Designing a minibinder against the methyltransferase RsmD

The binder covered the exposed edge of a β-sheet and part of a neighboring helix, a surface where charged side chains mingled with hydrophobic ones. The target was the 16S rRNA (guanine(966)-N(2))-methyltransferase RsmD from an unclassified Candidatus Epulonipiscium. All structures and outcomes here were computed, and none was measured in an experiment.

Target sequence: MRVIGGTRRGTKLQSLEGETTRPTTDRIKETLFNMINFDLPECTFLDLFSGSGSIGIEALSRGAKEAIFVEKDKEAFQIIRKNIEKTRLQENSIVHNREVEKVFKMLSKKEFDVIFMDPPYHYENIEDILYKIVENNILAKDGKIIIENSSDALPVKCNKLKIVREKVFRTTTLTFWEKI

Starting binder, 63 residues: MRVWYDIEDGWLTLEFEDGEAERLRRDRSARVRFDGREIDVRLDPDGNPRNLDRLPARRLDDR

In the starting model, the binder's third strand and the following loop paired with the target's edge strand. Backbone hydrogen bonds joined binder A21, R23 and R25 to target V168, E166 and V164, respectively. Each trial made replacements in the reference, meaning the best design up to that point, and was compared with it.

Trial 1. The V32I+D44S variant was predicted to bind the target better. These positions, in the binder's fourth and fifth strands, had no steady contact with the target before or after. Binder E22 even stopped packing against target K167, so the contacts did not explain the gain. Isoleucine and serine both generally suit strands better than aspartate does, and an effect on the binder's own fold was possible. Both replacements entered the reference.

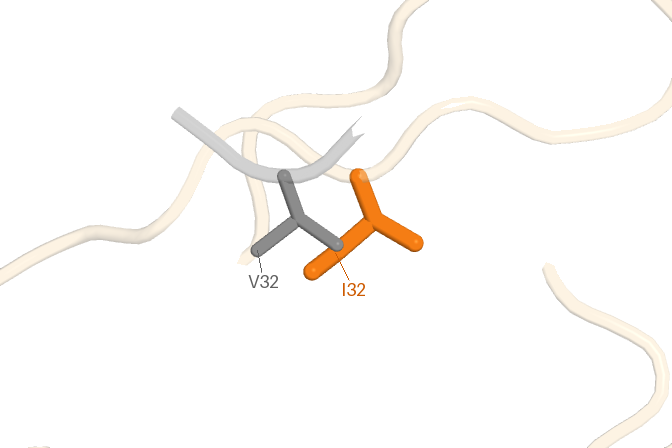
V32I, with no target residue near enough to draw; close-ups show old side chains in gray, new ones in orange and target residues in blue. Here and below, any dashes link polar atoms that lie close in one sampled model; some don't hold up in repeat predictions, and the text doesn't count them.

Trial 2. The model suggested that L43Y enhanced recognition of the target. Neither leucine nor tyrosine at this fifth-strand position made steady contact with it. Elsewhere, binder E22 regained its packing on target K167, and binder L24 settled against target R165. The tyrosine may have acted indirectly, by adjusting how the sheet presented its third strand. It was carried forward.

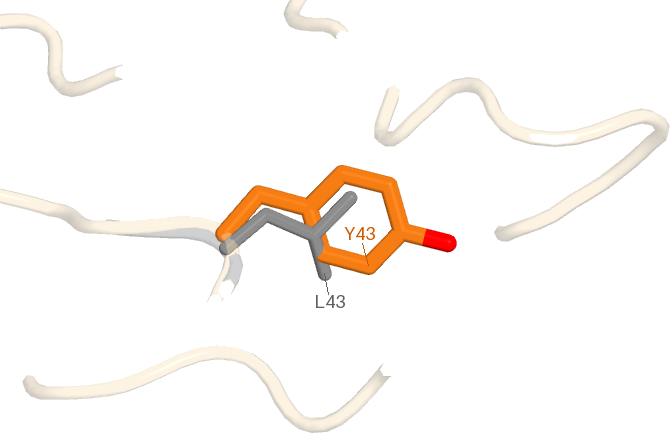
L43Y, with no target residue in drawing range.

Trial 3. Between E22L+L24G and the reference, predicted binding favored the reference by a wide margin. In the binder's third strand, E22 had formed salt bridges with target R165 and K167, while L24 had rested on R165. The variant could not be placed confidently on the target. Glycine removes a packing side chain and loosens a strand, and leucine cannot form salt bridges, so this trial alone could not assign the loss. Both were dropped.

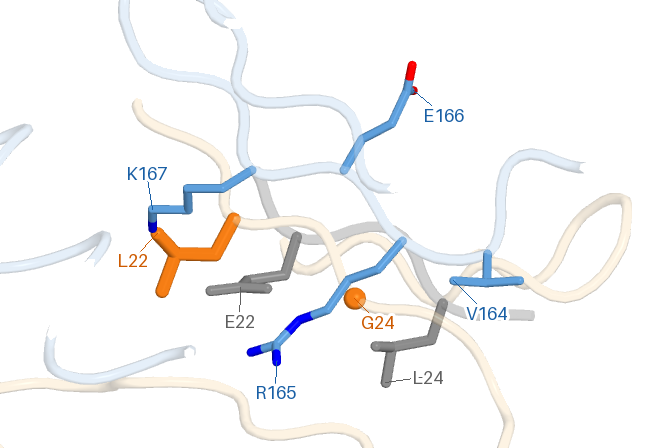
E22L+L24G laid onto the reference pose, beside target V164, R165, E166 and K167.

Trial 4. The next variant modeled was E20D+R23D, and it appeared to impair binding severely. Binder E20 had bridged target R27 and K167 and packed on F169, while binder R23 had formed a salt bridge with target E166. No reliable complex emerged. Aspartate at 23 would have put an acid opposite an acid in the middle of the paired strand, a plausible but unisolated cause. The reference stood.

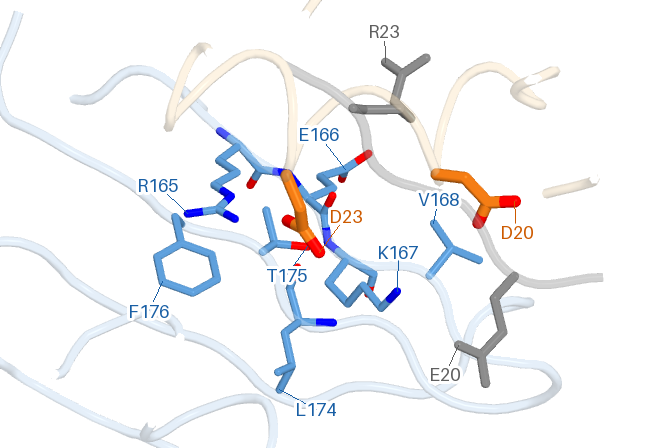
E20D+R23D laid onto the reference pose, with target R165, E166, K167 and V168.

Trial 5. Set against the reference, E20D+A21Q+E22L came out better in predicted binding. Binder D20 kept the salt bridges to target R27 and K167 and the packing on F169. Binder Q21 kept alanine's backbone bond and packing with target V168. Binder L22 gave up glutamate's salt bridges but packed on target K167 and on M35 in the helix, a hydrophobic partner well suited to leucine. Binder R28, A30 and R31 also gained packing on target R165, M35 and F38, respectively.

The broader packing may have outweighed the lost charge pairs, though no single replacement could be credited. All three were kept. Because E20D and E22L were tolerated here, R23D and L24G became the likelier causes of the earlier losses.

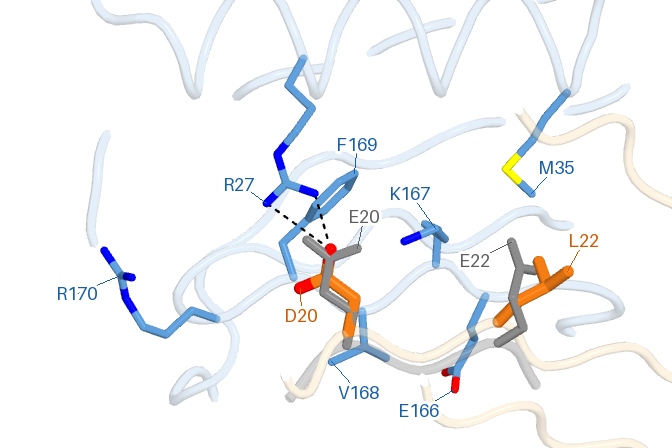
E20D and E22L, with target R27, M35, K167 and F169 among the residues drawn.

Trial 6. A look at D46N suggested that it hurt binding. This binder loop position had no steady target contact as either aspartate or asparagine, so the interface offered no explanation. Even removing a charge away from the contact surface could evidently matter to the prediction. Aspartate stayed.

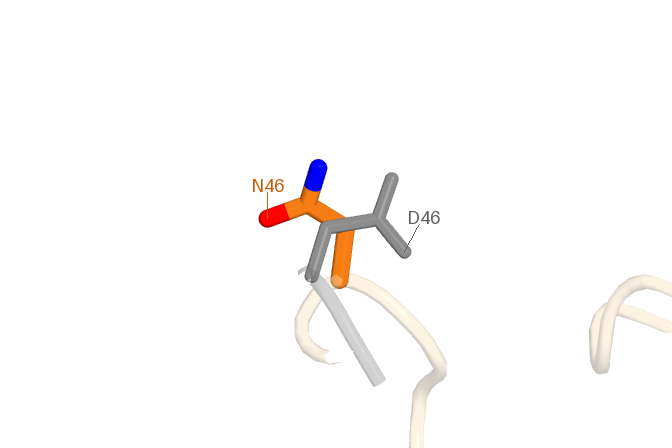
D46N, with no target residue close enough to appear.

Trial 7. The L24E+R28K+A30V variant was predicted to bind far worse. Binder L24 had packed on target R165, and binder A30 on target M35. Binder R28, in the fourth strand, had lain against target V164 and R165 and formed a salt bridge with E178, despite the like charge of K162 nearby. The model found no convincing placement for the variant. Lysine kept the charge but lacked arginine's reach and broad tip, valine may have crowded M35, and glutamate replaced a hydrophobic contact. Any of these could have contributed, and none was kept.

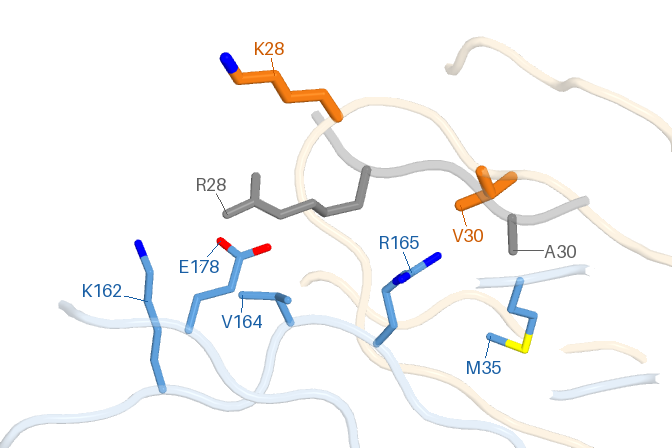
R28K and A30V laid onto the reference pose, near target M35, K162, V164, R165 and E178.

Trial 8. The model suggested that W11F+D46N+R58Y hindered recognition. In the binder's second strand, W11 had covered target I163, V164 and R165, whereas the smaller phenylalanine reached only I163. Binder R25 gained a hydrogen bond to the I163 backbone, and loop positions 46 and 58 remained without steady contacts. The reduced aromatic cover may have mattered, but D46N had already been unfavorable alone. The reference was unchanged.

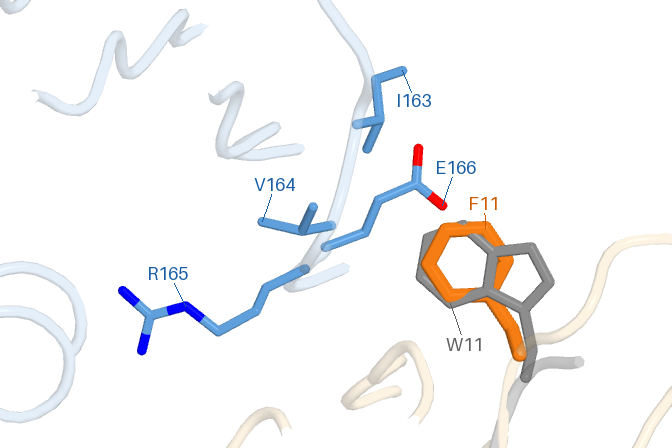
W11F beside target I163, V164, R165 and E166.

Trial 9. Comparing L22D+D46N+R58Y with the reference gave the reference a large predicted advantage. Binder L22 had packed on target M35 and K167, and the variant had no trustworthy bound arrangement. The two loop replacements had caused no such collapse in trial 8, which pointed toward L22D. Charge alone was an unlikely reason, since glutamate had served here earlier. Aspartate was perhaps too short for the packing and too poor a strand former. The variant was discarded.

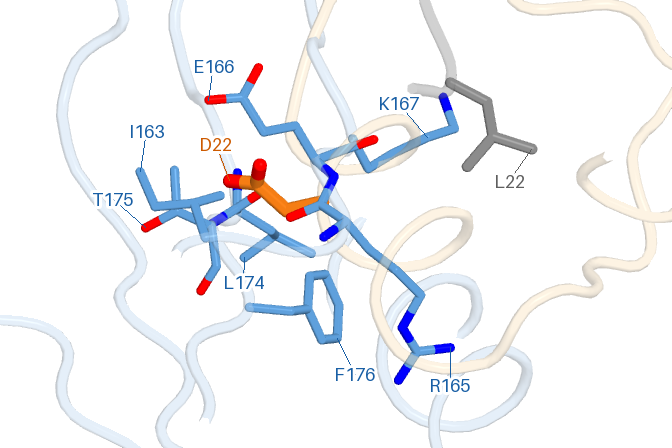
L22D laid onto the reference pose, with target R165, E166 and K167 among its neighbors.

Trial 10. When R25K+R28E+A30D was modeled, it appeared to weaken binding greatly. Binder R25 had packed on target V164 as well as bonding to its backbone. The variant's position on the target was uncertain, but the old contacts suggested two problems. Glutamate at 28 would have faced the acidic target E178, and aspartate at 30 would have pressed a charge against target M35. These replacements were not retained.

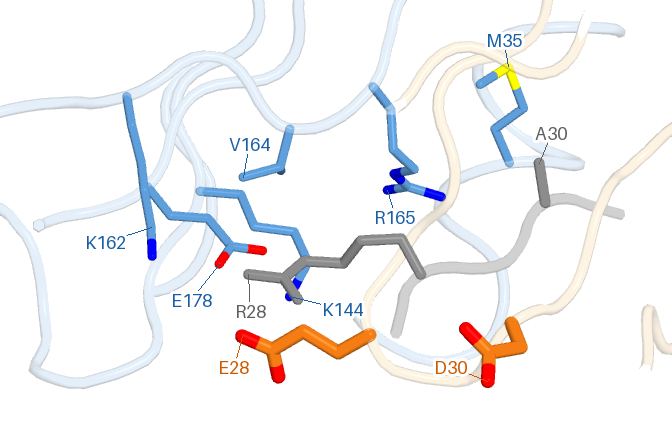
R28E and A30D laid onto the reference pose, near target M35, K162, V164, R165 and E178.

Trial 11. Measured only by prediction, Q21Y+R25I+E38Q ranked far below the reference. Binder Q21 and R25 had held the two ends of the strand pairing, at target V168 and V164, while binder E38 in the fifth strand had only grazed target N34. No dependable complex resulted. Backbone bonds need no particular side chain, but a bulky ring or a branched residue might have disturbed their geometry. The reference remained.

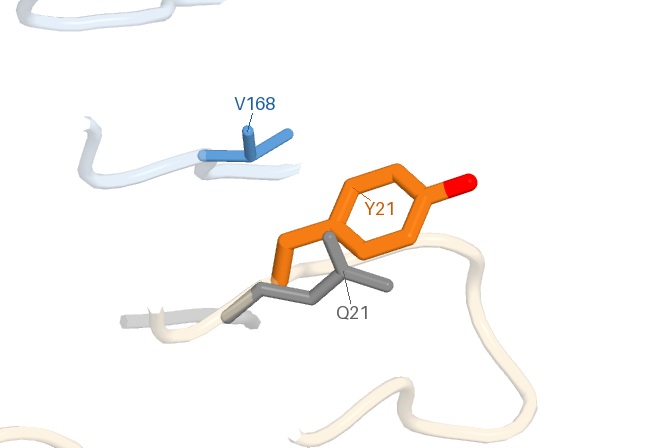
Q21Y next to target V168.

Trial 12. A pass through the model indicated that D6E+P45L+P56R helped binding. Position 6 lay in the binder's first strand and the other two in loops, and none touched the target steadily before or after. Replacing prolines may have let the loops relax, but the contacts did not account for the result. All three joined the reference.

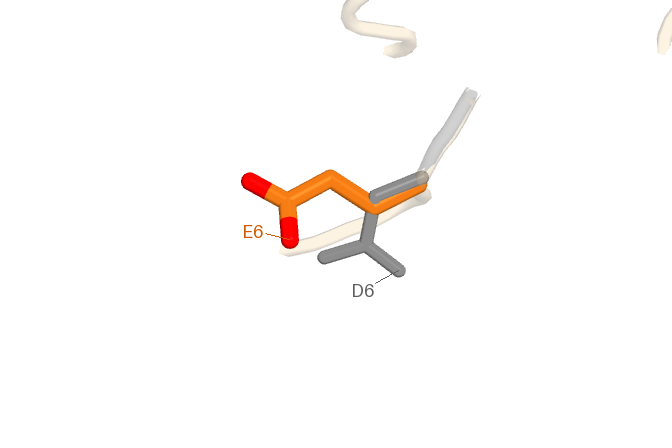
D6E, with no target residue near enough to show.

Trial 13. The R25Y+R28H+E38Y variant was expected to bind much worse. Binder R25 and R28 had both lain against target V164, and E38 had brushed target N34. The model could not settle the variant on the target. Rings may have fitted poorly where flexible arginines had been, and the short, mostly neutral histidine was unlikely to preserve the salt bridge to target E178. Nothing was carried forward.

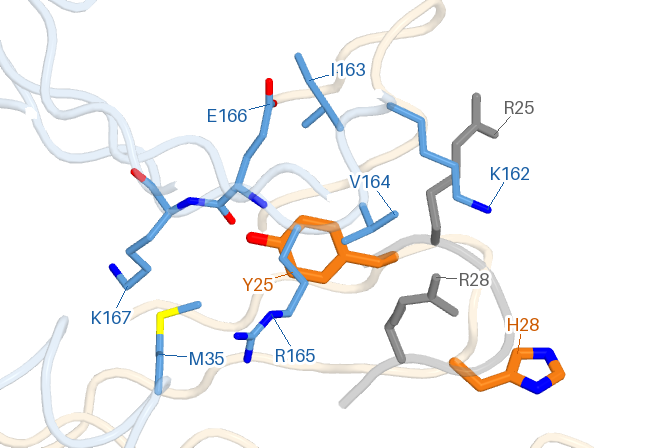
R25Y and R28H laid onto the reference pose, with target K162, I163, V164 and R165.

Trial 14. The model suggested that D18E+R23K+A30V strongly hindered recognition. Binder D18, in a loop, had paired with target R27, binder R23 with target E166, and binder A30 had packed on target M35. Although every charge was preserved, the variant's placement was unreliable. Side-chain length and shape may therefore have mattered, and A30V had also featured in trial 7. The reference was kept.

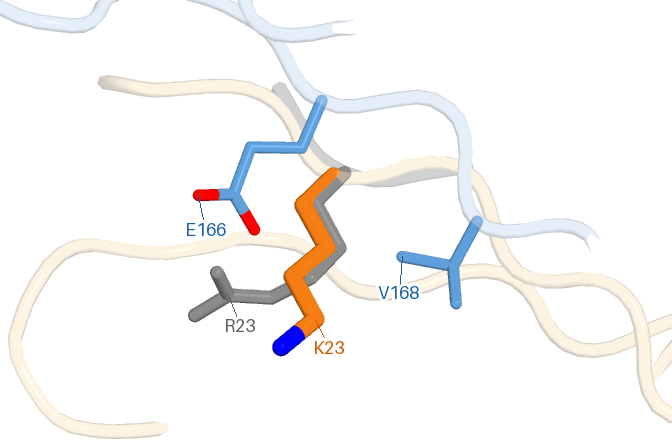
R23K with target E166 and V168.

Trial 15. For D18Y+R23W+S29W against the reference, predicted binding heavily favored the reference. Aromatic side chains could not reproduce the salt bridges from binder D18 and R23 to target R27 and E166. Binder S29, in the fourth strand, had made a backbone hydrogen bond to target R165, which tryptophan's bulk might have disrupted. No credible complex was available to check these ideas, and the variant was set aside.

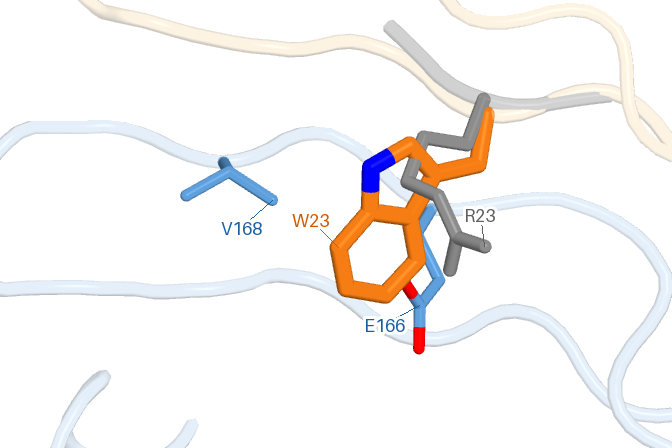
R23W laid onto the reference pose, beside target E166 and V168.

The best design overall came from trial 12 and carried D6E+E20D+A21Q+E22L+V32I+L43Y+D44S+P45L+P56R. It was predicted to bind far better than the start, with a confidently modeled interface.

Final binder: MRVWYEIEDGWLTLEFEDGDQLRLRRDRSARIRFDGREIDVRYSLDGNPRNLDRLRARRLDDR

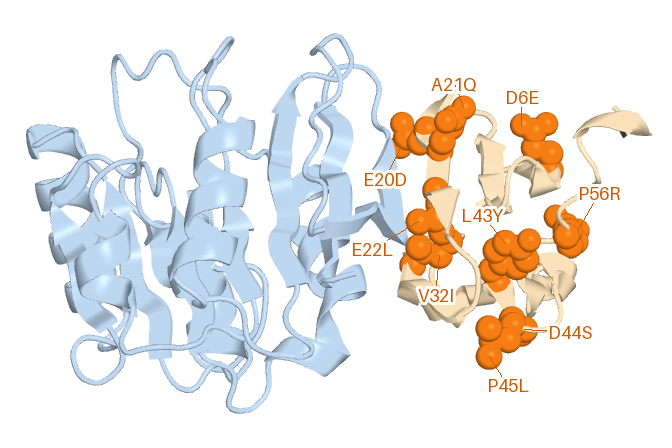
The final complex, with the target in pale blue, the binder in pale orange and side chains that differ from the start as orange spheres.

The predictions favored a binder that paired its backbone with target V164, E166 and V168 through positions 25, 23 and 21. Around that pairing, they favored acids at binder 18 and 20 facing target R27 and K167, and arginines at 23 and 28 facing target E166 and E178. Packing came from binder W11 across target I163 to R165, R25 on V164, L24 on R165, and L22 and the small A30 on M35. Several gains came from positions without steady target contacts, so the supporting fold also deserved attention.

The predictions disfavored losing binder D46, as well as variants with glycine at 24, aspartate at 22 or 23, larger residues at 30, or substitutes for the arginines at 23, 25 and 28. Apart from D46N, those warnings rested on combined replacements, so they applied less certainly to any one position.